The bacterial DUF4258 domain-containing protein poses a mixed chemical problem. At the site considered here, strands rich in nonpolar and aromatic side chains lie beside charged helices and an acidic loop, so a binder has to cover greasy surface without stranding polar groups away from water. The binder is a nanobody, and both chains are numbered sequentially, with no antibody numbering scheme. All structures are computed predictions, and every outcome comes from evaluating the modelled interface, with nothing measured.

Target sequence: MAEEKLYELSEHARESRRKRPVIRMEWIEEVLKQPQLVEGDSVDAELEHRLGRIQEYDGRALRVIVKKDTTPLRIITFYFDRKMRRRL

Starting nanobody: DVQLVESGGGLVQPGGSLRLSCAASGFTFSDYSMSWFRQAPGKEREFIGAILDDGSYTYYADSEKGRFTISRDNSKNTLYLQMNSLRPEDTAVYYCAALEGWPGSNQEYYDYWGQGTLVTVSS

Structure prediction before any mutation:
């Protein structure tokens, strides 16, 4: 029985991986599973932001943006959010 | 030195169209998400919409869906705002802004701002 994927990358998220190769998929997965903060998007009600600190990378705050109510969960993009590092 | 310079503003009649441009210099334009904001007299600056660094995603404030189109040309370091079906309440100074990351309606996220171009919609 094949394991169902819990998430999928959008076209933009695939490009984000190439632009930010330092960000590992296991960090993205951890933030998706156990976010420290979940926020709605300020503009698009279909989007959700999940944030968490990445201890093995200087405790930086990783922001992962997903489309709500998708199966598998659709990842739109991700990046380290400098403005949120101290707030987590 | 970073510069964002808006142009294309002016006087237009209700129902008309206008295209604004924002010319960028002094940074790697293709690494930045871009947004348009506007500020009407006596009002706070409000978010119009945004486009990701590679142009692959655009989104708009609900009030502007269907009338305004944001585009960018990374080869020319230029951001555009096409405005159709203009109304007197669209009268404002229009600003472009840039940030690294996901754009949104919060002005504090933006690293660079233009000086604005005035759009007046009046009969």
């Amino acid at each position: 029985m094949a394991e169902e994927k819990l998430y999928e990358l959008s076209e933009h998220a695939r490009e984000s991986r190439r632009k930010r190769p330092v960000i590992r998929m296991e960090w993205i997965e951890e933030v998706l599973k156990q976010p420290q903060l979940v926020e709605g998007d300020s503009v698009d009600a279909e989007l959700e932001h999940r944030l968490g600190r990445i201890q093995e990378y200087d405790g930086r705050a990783l922001r992962v943006i997903v489309k709500k109510d998708t199966t598998p969960l659709r990842i739109i993009t991700f990046y380290f959010d400098r403005k949120m590092r101290r707030r987590l | 030195d970073v510069q964002l310079v808006e142009s294309g503003g002016g006087l237009v009649q209700p129902g008309g169209s206008l295209r604004l441009s924002c010319a960028a210099s002094g940074f790697t334009f293709s690494d930045y998400s871009m947004s348009w904001f506007r500020q009407a007299p006596g009002k706070e600056r409000e978010f119009i919409g945004a486009i990701l660094d590679d142009g692959s995603y655009t989104y708009y404030a609900d009030s502007e869906k269907g009338r305004f189109t944001i585009s960018r040309d990374n080869s020319k370091n230029t951001l555009y705002l096409q405005m159709n079906s203009l109304r007197p309440e669209d009268t404002a100074v229009y600003y472009c802004a840039a940030l690294e990351g996901w754009p949104g309606s919060n002005q504090e996220y933006y690293d660079y701002w233009g000086q604005g171009t005035l759009v007046t919609v009046s009969s």

The starting design is the initial template, the running best on which each variant is built and against which it is judged. Its CDR3 reaches the target's strands and acidic loop, CDR2 gathers around target His12, and binder Asp31 and Asp53 form salt bridges with target Lys19.

Our model estimates that mutating leucine 99 to isoleucine leaves binding about the same. Neither side chain at this CDR3 position keeps a steady contact with the target, which probably explains why moving the branch point matters little. Binder Asp54 also settles against target His12, but the template is unchanged.

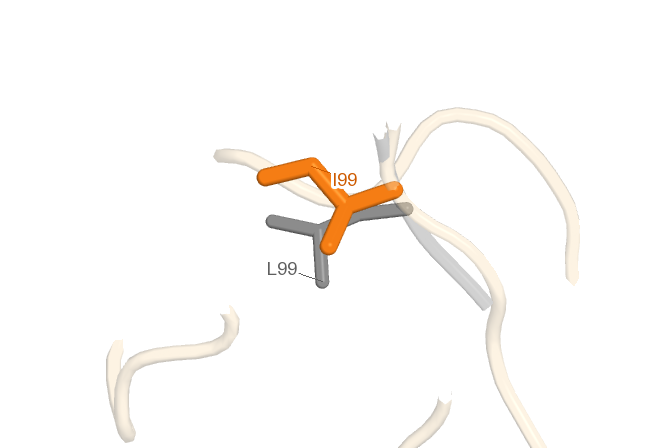
Leucine 99 to isoleucine, with the old side chain gray and the new one orange; target residues, blue in close-ups, are too distant to appear here. Throughout, dashed lines are the polar contacts of just the one model drawn; the text goes by what most predictions agree on, which may be fewer bonds.

Once tryptophan 102 is changed to tyrosine, the nanobody is predicted to bind more weakly. The CDR3 tryptophan lies against target Leu47, His49, Ile65, Ile76, Thr77 and Tyr79, hydrogen bonds to target Asp41, and makes a backbone hydrogen bond with that same Tyr79. The variant cannot be placed reliably, so it is only an inference that the smaller ring covers this surface less well. Tryptophan stays.

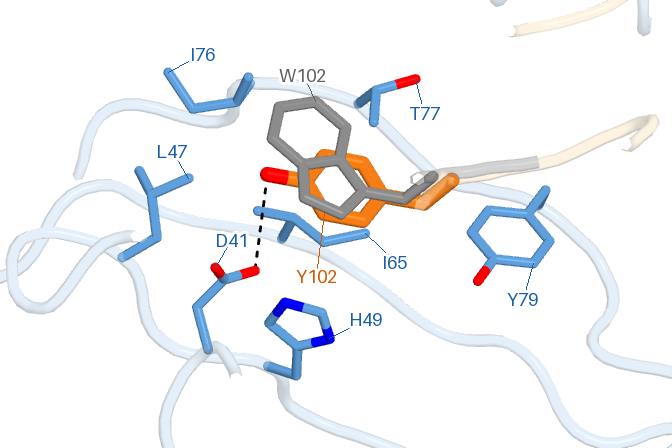
Tryptophan 102 to tyrosine, with target Asp41, Leu47, His49, Ile65, Ile76, Thr77 and Tyr79.

The computed binding call for serine 105 to isoleucine is no real change. In CDR3, isoleucine keeps the backbone hydrogen bond with target Ser42 and trades the side-chain bond for packing on that residue, while binder Asp54 gains packing on target His12. The exchange appears roughly even, and serine is retained.

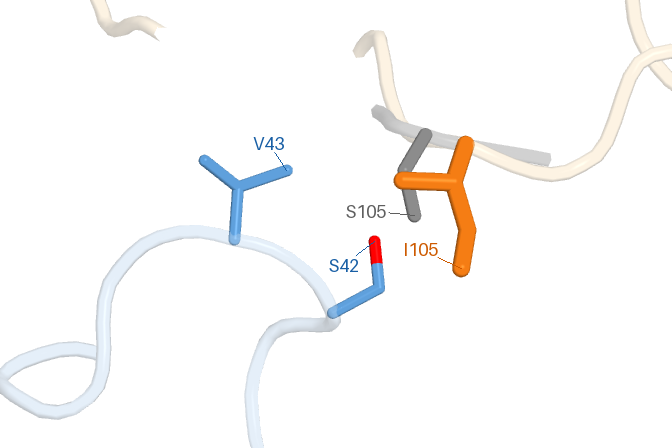
Serine 105 to isoleucine, beside target Ser42 and Val43.

By the model's estimate, leucine 52 to arginine diminishes binding. The CDR2 leucine rests on target His12, whereas the arginine variant has no dependable bound arrangement. A long, charged side chain may be hard to accommodate where a compact nonpolar one meets the ring. The mutation is dropped.

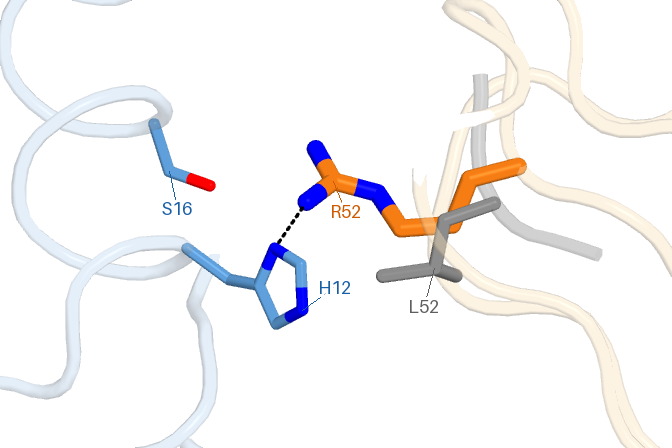
Leucine 52 to arginine, near target His12 and Ser16.

With tryptophan 102 mutated to asparagine, the nanobody is expected to be a weaker binder. The model gives no trustworthy placement from which to read new contacts. Asparagine can donate a hydrogen bond, but its small amide presumably cannot replace the indole's broad contact with the target's strands. The template stands.

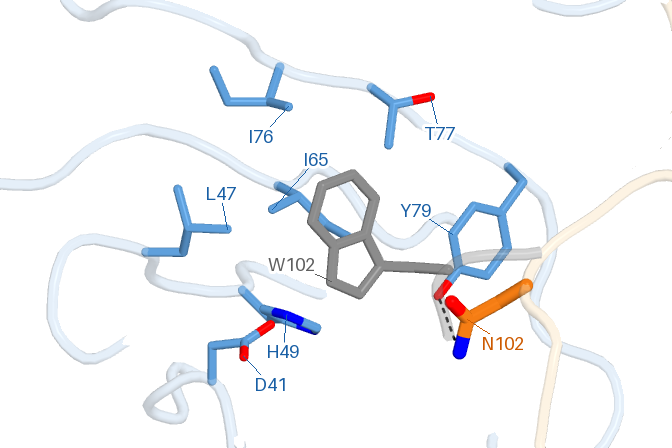
Tryptophan 102 to asparagine, among target residues including Asp41, Ile65 and Tyr79.

For glycine 101 to asparagine, the predicted call is essentially no change in binding. Glycine only grazes target Tyr79, and asparagine packs against it. However, neighbouring binder Trp102 loses its backbone hydrogen bond with target Tyr79 and its contact with target His49, and binder Ser56 loses its bond to target His12. These changes may cancel, and glycine is kept.

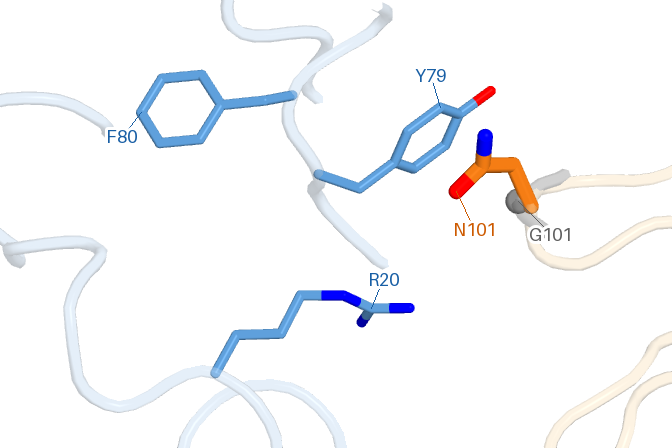
Glycine 101 to asparagine, with target Arg20, Tyr79 and Phe80.

Our model finds that tyrosine 109 to proline hardly alters binding. Proline preserves this CDR3 position's backbone hydrogen bond with target Lys83 but gives up the packing there, and the salt bridge from binder Asp31 to target Lys19 also disappears. Neither lost contact seems decisive. The variant is set aside.

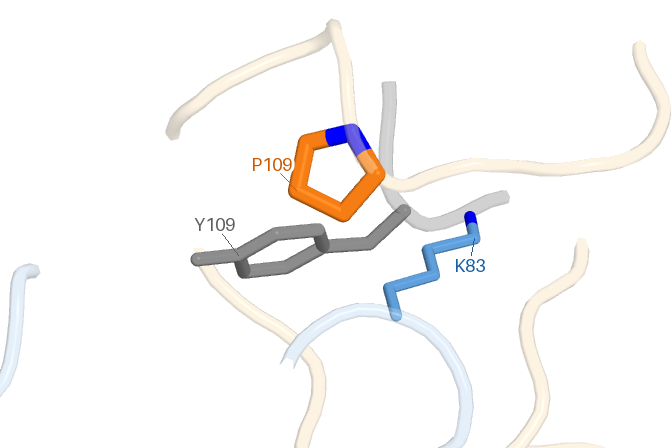
Tyrosine 109 to proline, next to target Lys83.

Once tyrosine 109 to glutamate is introduced, modelled binding is neither tighter nor weaker. Glutamate could in principle pair with target Lys83, yet only the backbone hydrogen bond remains, and binder Asp54 loses its hydrogen bond to target His12. A nearby opposite charge does not guarantee a salt bridge. Tyrosine remains in the template.

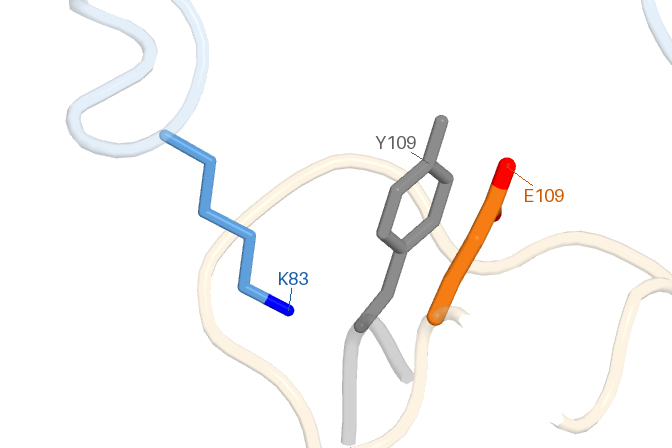
Tyrosine 109 to glutamate, next to target Lys83.

The predicted binding call for tryptophan 102 to arginine is a loss. The model cannot settle on a complex, so arginine's contacts are unknown. It is large and can donate hydrogen bonds, but its charge and flexibility probably suit target Leu47, Ile65 and Ile76 less well than a rigid indole does. The mutation is not carried forward.

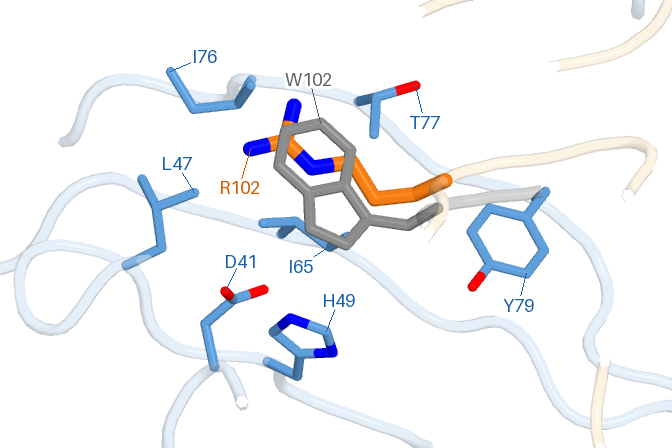
Tryptophan 102 to arginine, among target residues including Asp41, Leu47, Ile65 and Ile76.

The model estimates that serine 56 to threonine makes little difference to binding. The CDR2 serine hydrogen bonds to target His12, which threonine merely brushes, while binder Asp54 gains packing on that histidine. The hydrogen bond may be worth little, or the new packing may offset it. The template is unchanged.

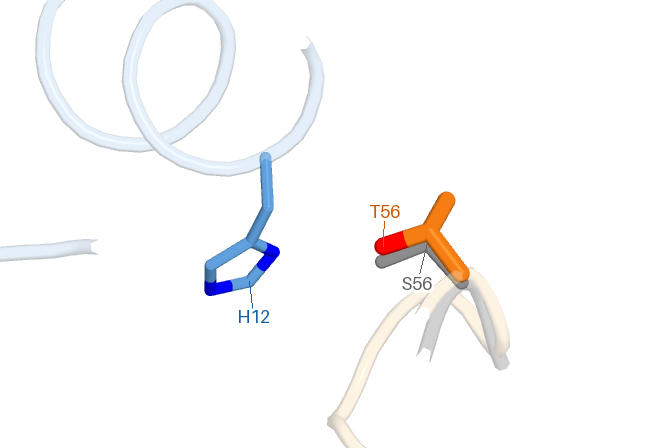
Serine 56 to threonine, beside target His12.

After serine 105 is mutated to leucine, the nanobody is predicted to bind about as well as before. Both hydrogen bonds with target Ser42 give way to packing on target Ser42 and Val43. As with isoleucine, this loop seems to accept polar and nonpolar contact about equally, and serine stays.

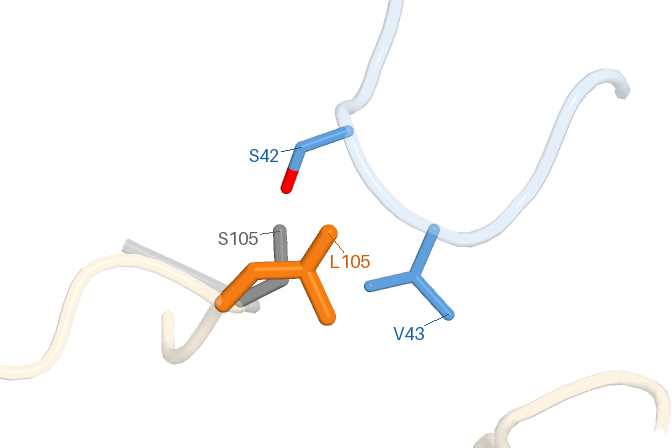
Serine 105 to leucine, beside target Ser42 and Val43.

The computed binding call for serine 56 to leucine is a large gain. In place of serine's hydrogen bond to target His12, leucine lies across target Glu11, His12 and Glu15. Binder Asp54 gains packing on target His12 and Glu15, and binder Tyr57 on target Ile76. Meanwhile, Tyr57 loses its hydrogen bond to target Asp44, and binder Tyr109 its backbone bond with target Lys83. Even a charged helix offers nonpolar surface in its methylene groups and ring faces, and leucine plausibly reaches surface that the shorter serine and threonine cannot. This variant becomes the template.

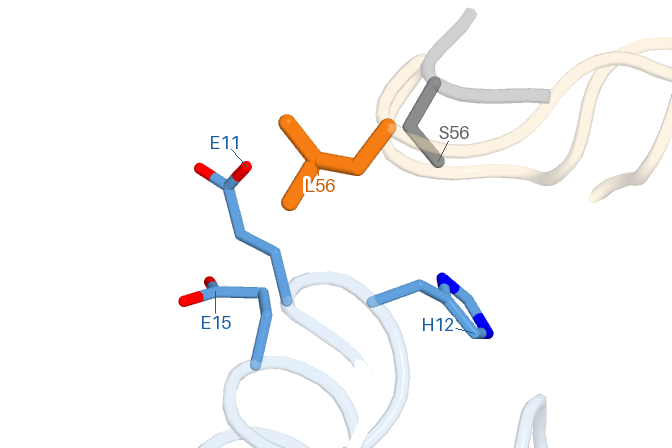
Serine 56 to leucine, with target Glu11, His12 and Glu15.

On the Leu56 template, our model estimates that tyrosine 109 to phenylalanine leaves binding much as it is. Both rings lean on target Lys83, suggesting that the hydroxyl adds little. Tyrosine is retained.

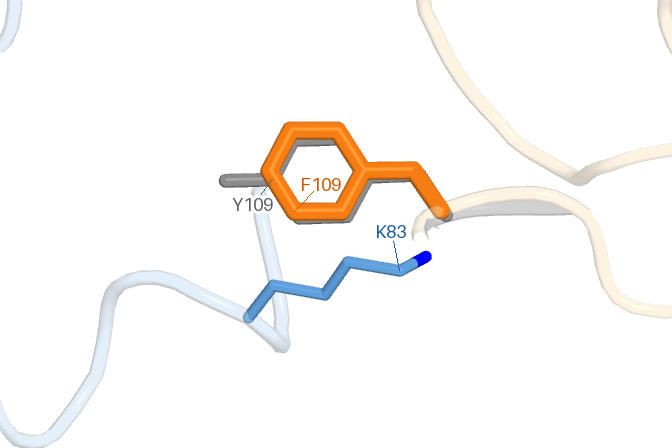
Tyrosine 109 to phenylalanine, next to target Lys83.

Once glycine 101 is changed to leucine, predicted binding weakens. Leucine packs against target Tyr79, which glycine scarcely reaches, so the contacts do not explain the loss. Since asparagine is tolerated on the earlier template, leucine's greater bulk or different backbone preferences may be the difficulty. Glycine stays.

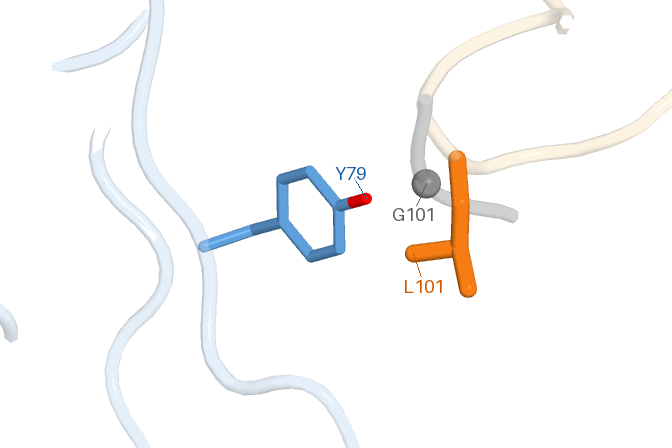
Glycine 101 to leucine, beside target Tyr79.

The modelled binding call for tryptophan 102 to tyrosine, now with Leu56 present, is a large loss. The template's indole spans the target's strands and both packs against and hydrogen bonds to target Asp41, while the tyrosine variant again lacks a reliable placement. Better contact with the helix apparently cannot make up for the indole, and the template stands.

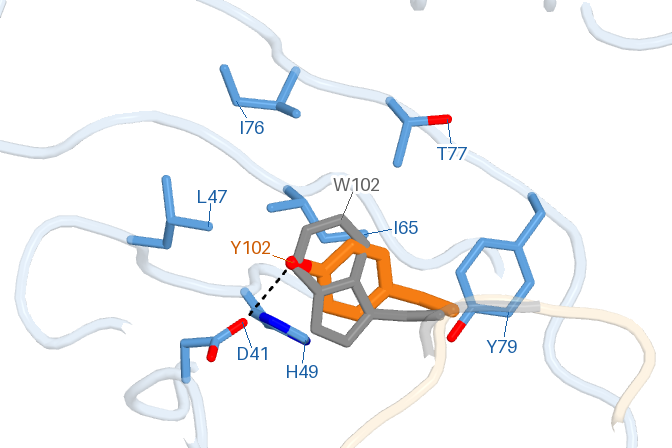
Tryptophan 102 to tyrosine, among target residues including Asp41, His49, Ile76 and Tyr79.

Our model estimates that aspartate 54 to serine boosts binding. In CDR2, serine keeps both the hydrogen bond and the packing with target His12 but no longer touches target Glu15. A likely reason for the gain is that removing a carboxylate beside that glutamate relieves charge repulsion, so a lost contact can be a benefit. The mutation joins the template.

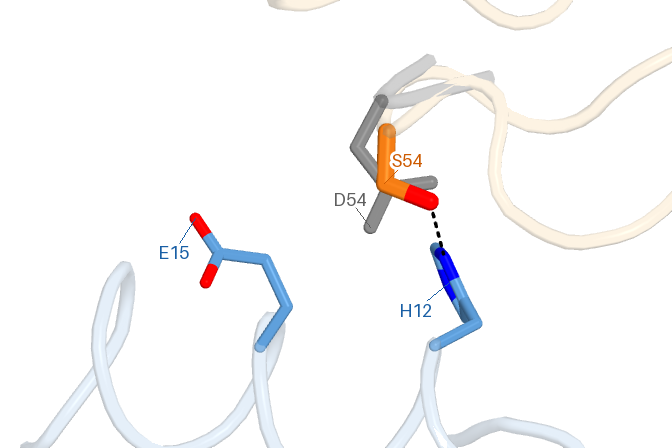
Aspartate 54 to serine, with target His12 and Glu15.

The best design overall carries serine 56 to leucine and aspartate 54 to serine. It is predicted to bind far better than the starting nanobody, and its interface is modelled with confidence.

Final sequence: DVQLVESGGGLVQPGGSLRLSCAASGFTFSDYSMSWFRQAPGKEREFIGAILDSGLYTYYADSEKGRFTISRDNSKNTLYLQMNSLRPEDTAVYYCAALEGWPGSNQEYYDYWGQGTLVTVSS

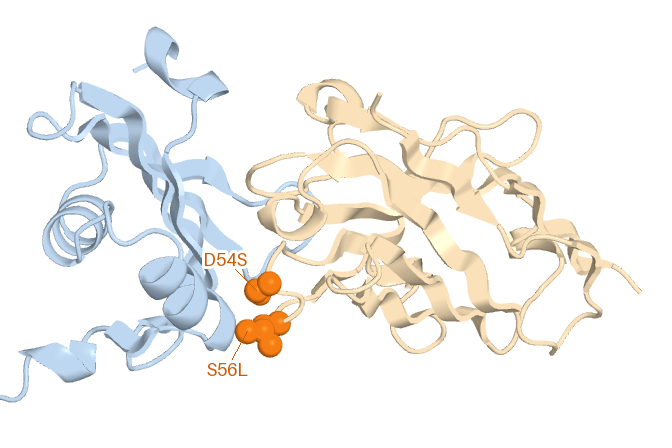
The whole final complex, with the target pale blue, the binder pale orange and the side chains that differ from the start as orange spheres.

For this target, the predictions favor tryptophan at binder position 102, where it covers the strands and hydrogen bonds to target Asp41. Around target His12, they favor leucine at binder position 52, a nonpolar side chain with leucine's reach at 56, and a small, neutral hydrogen-bonding residue such as serine at 54. The final model also has salt bridges from binder Asp31 and Asp53 to target Lys19, and binder Phe47 and Tyr59 against target Val43, though no variant mutates these positions.

Binder positions 99, 105 and 109 tolerate the substitutions tried without predicted gain. The predictions argue against tyrosine, asparagine or arginine at binder position 102, arginine at 52 and leucine in place of glycine at 101, and they suggest keeping negative charge at 54 away from target Glu15.